Mutating a minibinder against a DUF3301 protein

The starting design is a 66-residue minibinder whose two helices lie along a helix of the target, a DUF3301 domain-containing protein from Gammaproteobacteria. The binder's second helix also reaches across the target's strands.

Target sequence: MFSINLQRLLSRQYFLPFILAVGALSFYAYSIRQQIMLEPLSGYEAEQYARQIQQADVLEKRLGPIHHVEMLGGLYEEQRARCNYGVMITAEKRQIHAELWLYKKGGRVDSVHLVHLALSEDERFSIQLDVVKPKGVSPHGG

Starting design: SPIEVVIEAFKKLKELEKVIKRLRKNAEEGDSEGSFYDRKRIAELQKEVDSLLKELYGYVFYMALN

Here is the predicted structure of the unmutated complex.
């Protein structure tokens, strides 16, 4: 059951200000989402990149079997035409953090890199991945 | 109360904006661990904001059926 404040809003001068406040909050929330999810990685794309990481021979040799790859939302870095996603790789004895960089050219993903891999104490390592095309409508038949 | 939900949602959005700024800094500095946990916090705050906004939409809908 709603509070006495809701009844007051319905009956008098607060109805319009309340709706305007909710609208303003919604717009604020939307603008924030554009900052972090301007170019979201689809579930399909995330799954395919995670699969490539799990199957990367160079990573398996350095980290042992990879059990899980978690990807989190990215930032669009306009000056570099790049989307930057967070990655956590959980292998048998180690957990490391990295970033997935998707470079854009002409509105399309041109190259994909897994970067800032601290596979050893002395330097960070990077791996280029195969570009995953968005899941689309395929031509009919084979 | 509806007003308390508005205030809480606004506070969460401000905190969310602060964490996004921190994420940009950590990402620029190459701190992949820091930036990963910033992204996790952002996801948590987004869920909280969505829940609060859903409550507010419920109040608006109830008022419209008055």
């Amino acid at each position: 059951m709603f509070s006495i404040n809701l009844q007051r809003l319905l009956s008098r001068q607060y109805f319009l200000p309340f709706i305007l406040a909710v609208g303003a909050l919604s717009f604020y929330a939307y603008s924030i989402r554009q900052q972090i999810m301007l170019e979201p990685l689809s579930g399909y794309e995330a799954e395919q990149y995670a699969r490539q990481i799990q199957q990367a021979d160079v990573l398996e040799k350095r980290l042992g079997p990879i059990h899980h790859v978690e990807m989190l939302g990215g930032l669009y870095e306009e000056q570099r035409a790049r989307c930057n996603y967070g990655v956590m790789i959980t292998a048998e004895k180690r957990q490391i953090h990295a970033e997935l960089w998707l470079y854009k050219k002409g509105g399309r993903v041109d190259s994909v890199h897994l970067v800032h891999l601290a596979l050893s104490e002395d330097e960070r390592f990077s791996i280029q991945l195969d570009v995953v095309k968005p899941k689309g409508v395929s031509p009919h038949g084979g | 109360s509806p007003i308390e939900v508005v205030i809480e949602a606004f506070k969460k959005l401000k905190e969310l904006e602060k964490v996004i700024k921190r994420l940009r800094k950590n990402a620029e500095e190459g701190d992949s661990e820091g930036s990963f946990y910033d992204r996790k916090r952002i996801a948590e705050l987004q869920k909280e904001v969505d829940s609060l906004l859903k409550e507010l939409y419920g109040y608006v809908f109830y008022m419209a059926l008055n």

Nothing here is measured: structures and effects on binding all come from a model. Each round mutates the binder and is compared with the best design so far.

1. Q: What does Arg24Lys/Ala27Val do to the starting design? A: The predicted effect is positive, and both mutations carry forward. In the first helix, Lys24 keeps arginine's contact with target Leu75 and adds Ile36, a salt bridge to Glu78 and hydrogen bonds to the Gln35 and Tyr76 backbones. Val27 also reaches target Leu75, where alanine made little contact with anything. Either mutation could be responsible.

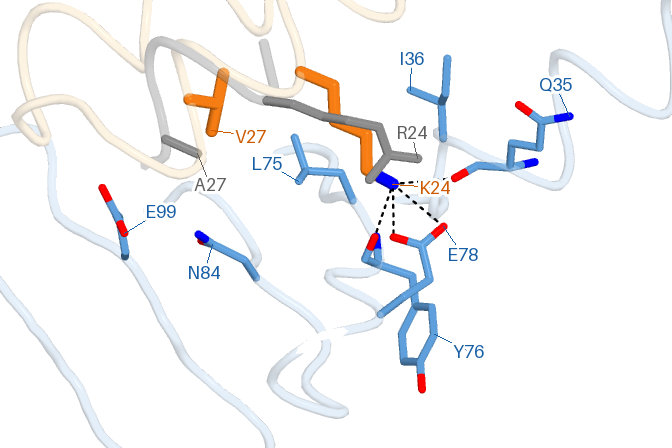
Arg24Lys/Ala27Val near target Gln35, Leu75 and Glu78, with old side chains gray, new ones orange and target residues blue. The close-ups each come from a single predicted structure, whose polar contacts are dashed; a bond that most other predictions lack is treated as absent in the text.

2. Q: How does Glu17Asp/Leu56Ala fare? A: Predicted binding is weaker. Asp17 preserves the hydrogen bond to target Tyr28 but packs less against it. In the second helix, alanine gives up most of leucine's contact with target Val22 and Leu25, plausibly leaving that nonpolar surface less covered.

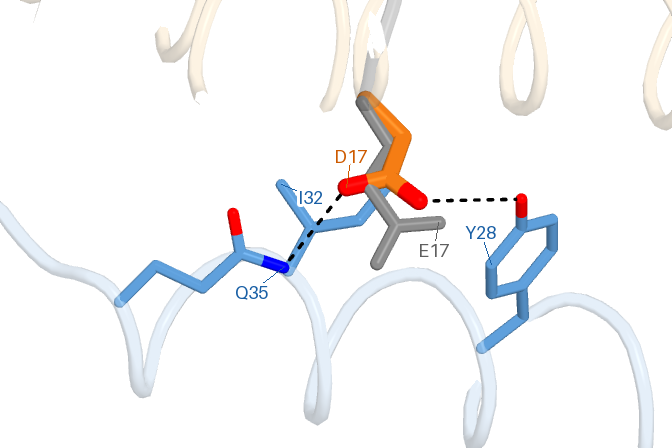
Glu17Asp beside target Tyr28, Ile32 and Gln35.

3. Q: What follows from Lys24Arg/Val27Ile? A: The pair is expected to reduce affinity. Arginine holds target Gln35 but loses lysine's links to Tyr76 and Glu78, while Ile27, although larger than valine, only grazes target Leu75. Similar chemistry apparently does not ensure a similar fit.

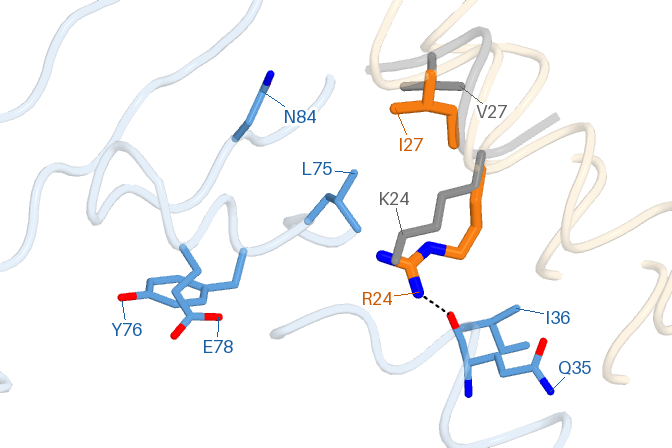
Lys24Arg/Val27Ile among target Gln35, Leu75, Tyr76 and Glu78.

4. Q: What about Arg39Thr/Tyr59Gln, both in the second helix? A: Predicted binding is much weaker. Arg39 hydrogen-bonds to target Asn84 and rests on Gly86, whereas the short threonine meets only Gly73. Gln59 still touches target Phe18, so losing the hold on the strand seems the likelier cause.

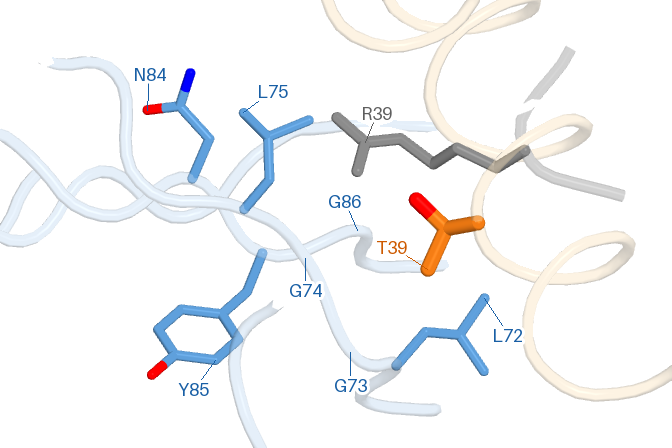
Arg39Thr facing target Gly73, Asn84 and Gly86.

5. Q: How does the first helix take Phe10Leu/Leu13Ile? A: The predicted effect is strongly negative. Both positions keep target Tyr28 but lose Leu25. The pose shifts, and binder Pro2, Val5 and Val6 leave target Phe18, suggesting that side-chain shape here helps seat the whole helix.

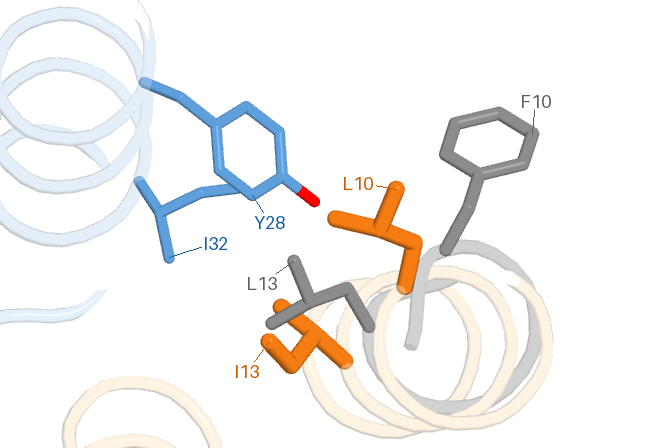
Phe10Leu/Leu13Ile near target Tyr28 and Ile32, with the old binder laid onto the new pose.

6. Q: What is the effect of Pro2Val/Glu33His? A: This variant is expected to be a weaker binder. Valine touches target Phe18 as proline does. His33 retains glutamate's hydrogen bond to target His97 but not its packing, a small difference that does not clearly explain the result.

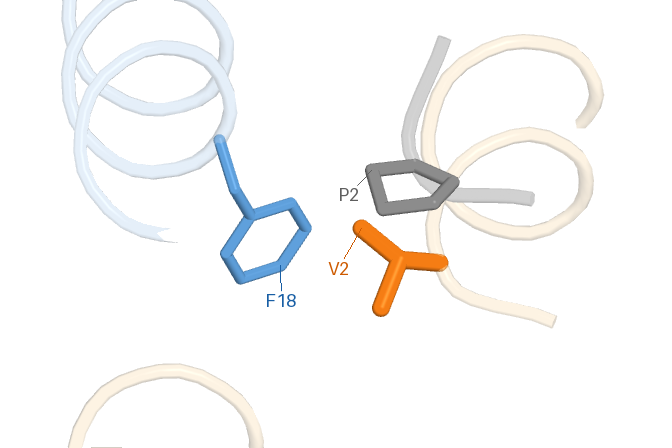
Pro2Val beside target Phe18.

7. Q: Where does Tyr57Phe/Met63Ile lead? A: To weaker predicted binding. Phenylalanine lacks the hydroxyl that bonds to target Ser26, and isoleucine touches only target Phe18, where the longer methionine spans Phe15 too. Either loss along the second helix could matter.

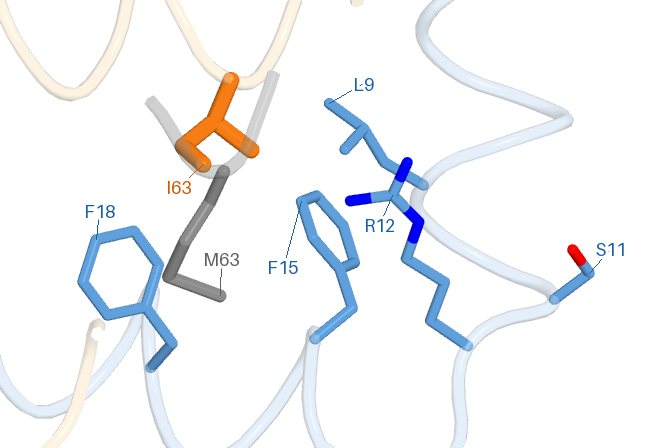
Met63Ile near target Phe15 and Phe18.

8. Q: What happens with Lys24Ile/Asn66Asp? A: The mutations are expected to reduce affinity. Ile24 keeps target Ile36 but cannot make lysine's polar links. The previously unengaged terminal position gains a salt bridge to target Arg12, which apparently does not compensate.

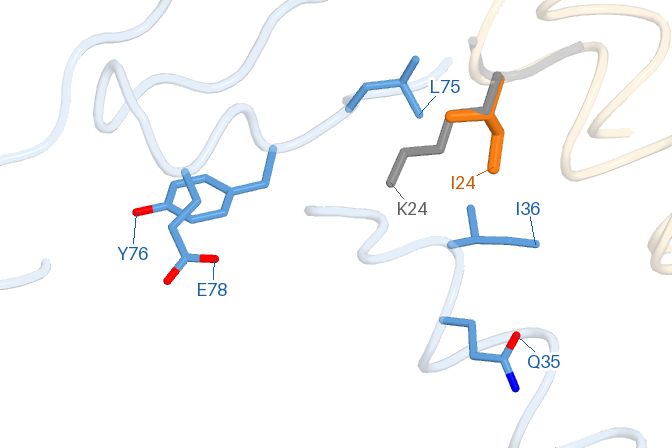
Lys24Ile among target Gln35, Ile36 and Glu78.

9. Q: How does Asp31Leu/Val49Tyr compare? A: It is expected to be a far weaker binder. In the binder's loop, Leu31 extends contact from target Leu119 to Leu117 and Ala118. Tyr49 stays on target Ala29, bonds to its backbone and adds Arg33. These gains do not explain the drop, though the added bulk may disturb packing elsewhere, as binder Phe10 leaves target Tyr28.

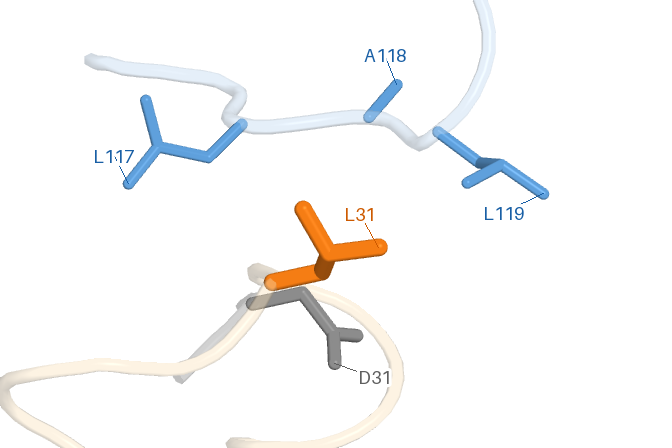
Asp31Leu beside target Leu117, Ala118 and Leu119.

10. Q: What does Glu17Lys/Arg39His bring? A: A negative predicted effect. Lys17 still lies against target Tyr28 and Ile32, but without the hydrogen bond. His39 trades arginine's bonds to target Asn84 for bonds to the Gly73 and Gly86 backbones. The original polar partners may suit these sites better.

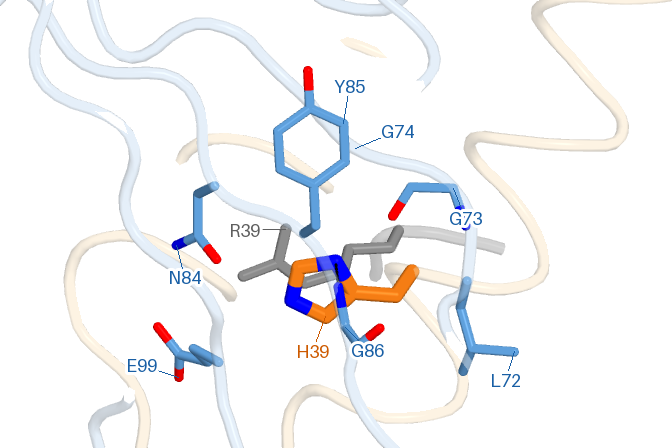
Arg39His facing target Gly73, Asn84, Tyr85 and Gly86.

11. Q: And Glu28Arg/Ala64Val? A: Predicted binding weakens. Arg28 removes a negative charge near target Glu77 and Glu78 and touches Leu75, while position 64 stays on target Phe15. Relieving repulsion ought to help, but binder Asp31 and Ser32 lose target Leu119 and Glu99, respectively, which may outweigh it.

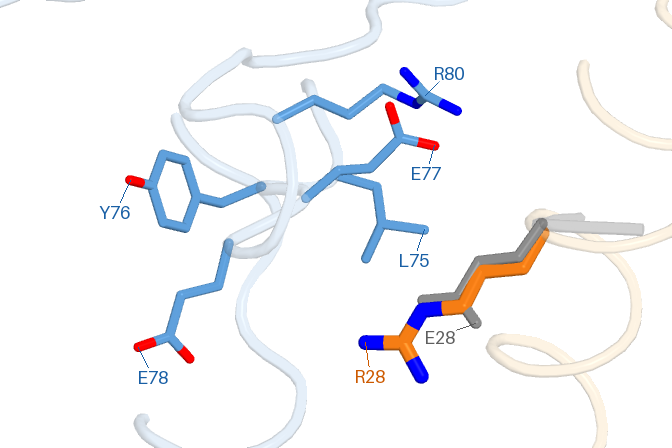
Glu28Arg near target Leu75, Glu77 and Glu78.

12. Q: What comes of Ile20Val/Glu29Lys in the first helix? A: The pair is expected to enhance affinity, and both mutations join the best design so far. Valine keeps isoleucine's contact with target Ile36, and position 29 has no lasting partner before or after. Binder Val6, Leu13 and Leu16 gain target Leu25, Ala29 and Ile32, respectively. The smaller side chain may let the helix settle, although the charge reversal could also contribute.

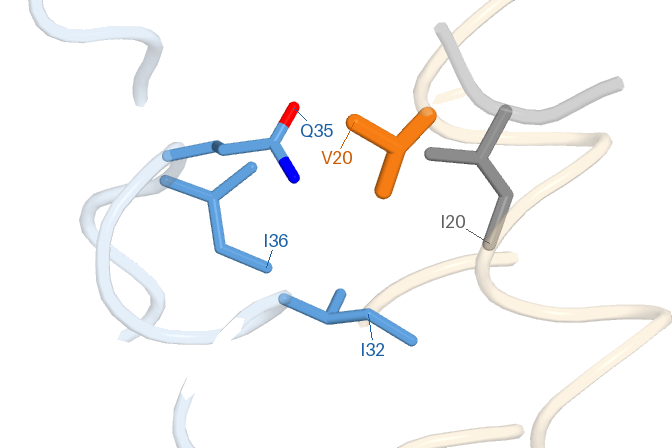
Ile20Val beside target Ile32, Gln35 and Ile36.

13. Q: How does Lys25Arg/Ser32Ala fare? A: Predicted binding is about the same, so neither mutation is kept. Position 25 stays clear of the target. Ala32 sits on target His97 and Ala98 as serine does, and the lost hydrogen bond to target Glu99 appears dispensable.

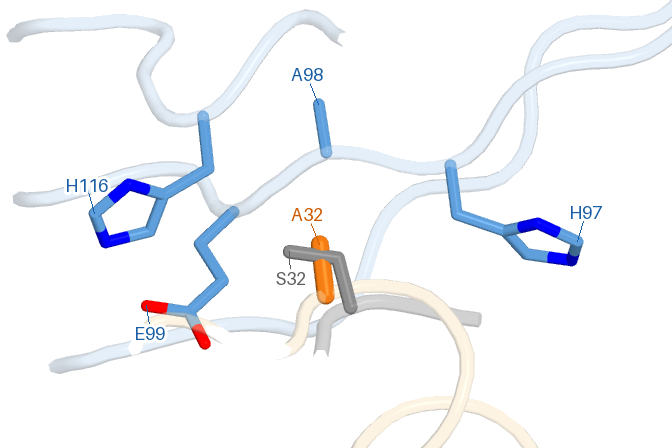
Ser32Ala against target His97, Ala98 and Glu99.

14. Q: What about Glu17Asp/Ser32Ala? A: The predicted effect is neutral, and the pair is set aside. Alanine again loses the bond to target Glu99, while Asp17 preserves glutamate's contacts with target Tyr28 and Ile32. This hints that Leu56Ala was the costlier mutation in round 2, though the background differs.

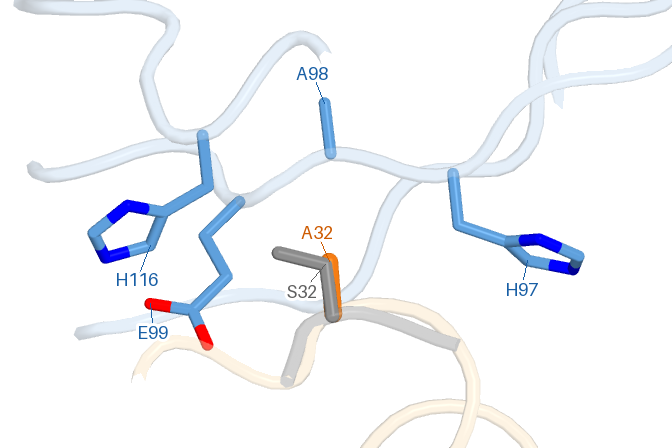
Ser32Ala near target His97, Glu99 and His116.

15. Q: What happens with Phe10Leu/Glu17Asp? A: Expected affinity hardly changes, and the best design so far stands. Leu10 keeps target Leu25 but loses Tyr28, to which binder Asp17 still bonds. That tolerance points to Leu13Ile, or its combination with Phe10Leu, as the likely trouble in round 5.

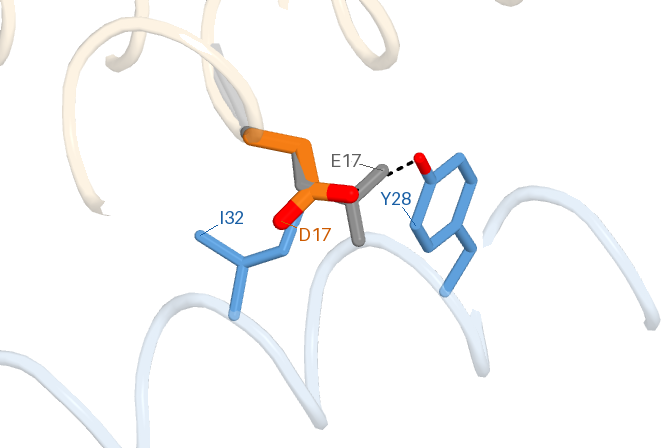
Glu17Asp beside target Tyr28 and Ile32.

16. Q: What does Leu13Phe/Lys40Ser do? A: It is expected to reduce affinity sharply. Phe13 keeps target Tyr28, Ala29 and Ile32 but loses Leu25. Ser40 gives up lysine's salt bridge to target Glu70 and most of its contact with Leu72. Both a poorly fitting ring and the missing charge are plausible causes.

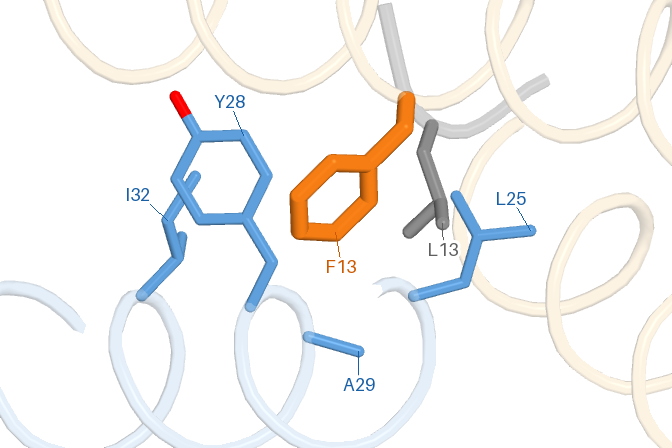
Leu13Phe among target Leu25, Tyr28, Ala29 and Ile32.

17. Q: How does Arg39Thr/Leu56Asn compare? A: Predicted binding is far weaker. Threonine retains target Leu72 but none of arginine's hydrogen bonds to Gly73 and Asn84. Polar Asn56 stays on target Val22 and loses Phe18. Both rounds containing Arg39Thr fall steeply, which implicates it without isolating it.

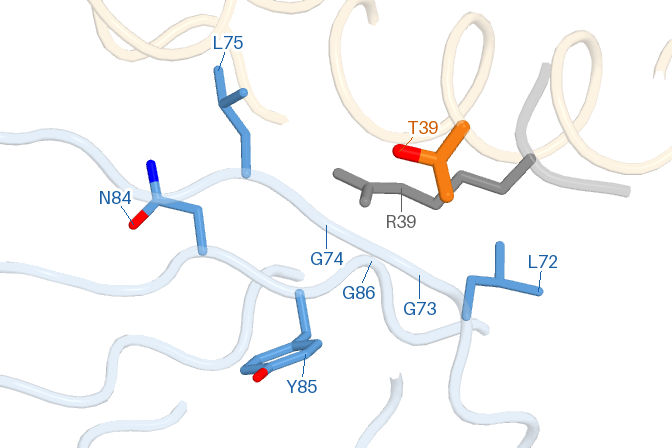
Arg39Thr facing target Leu72, Gly73 and Asn84.

The best design overall comes from round 12 and carries Ile20Val/Arg24Lys/Ala27Val/Glu29Lys. It is expected to be a much stronger binder than the start, and its interface is modelled with confidence.

Final design: SPIEVVIEAFKKLKELEKVVKRLKKNVEKGDSEGSFYDRKRIAELQKEVDSLLKELYGYVFYMALN

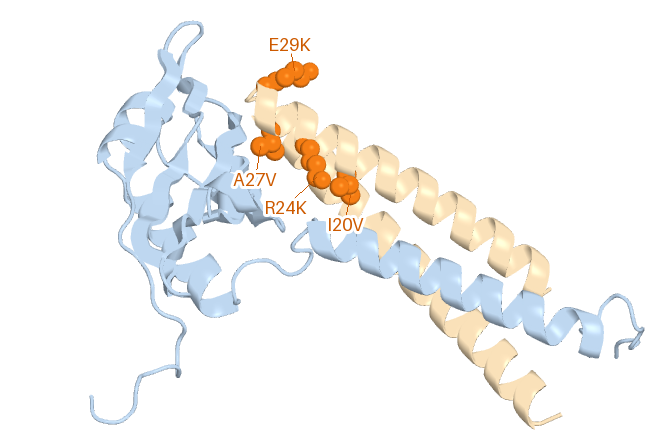
The final complex, with the target pale blue, the binder pale orange and side chains that differ from the start as orange spheres.

Along the target helix, from Phe15 to Ile32, the predictions favor nonpolar side chains of matching shape: binder Val6, Leu13, Leu16, Leu56, Val60 and Met63, with phenylalanine or leucine at 10. Hydrogen bonds accompany them, from binder Tyr57 to target Ser26 and from either acidic residue at binder position 17 to target Tyr28.

Near target Ile36 and Leu75, the favored binder has valines at 20 and 27, with lysines at 24 and 29. Lys24 ends up touching only target Gln35, so its earlier salt bridge seems optional. On the strands, the predictions favor long, basic side chains: binder Arg39 bonding to target Asn84 and the nearby Gly73 backbone, and binder Lys40 pairing with target Glu70. Binder Phe36 covers much of this surface but is never varied.

Although the mutations come only in pairs, the predictions argue against shortening binder positions 39, 40 or 56, reshaping Leu13, or adding bulk at 31 and 49 together.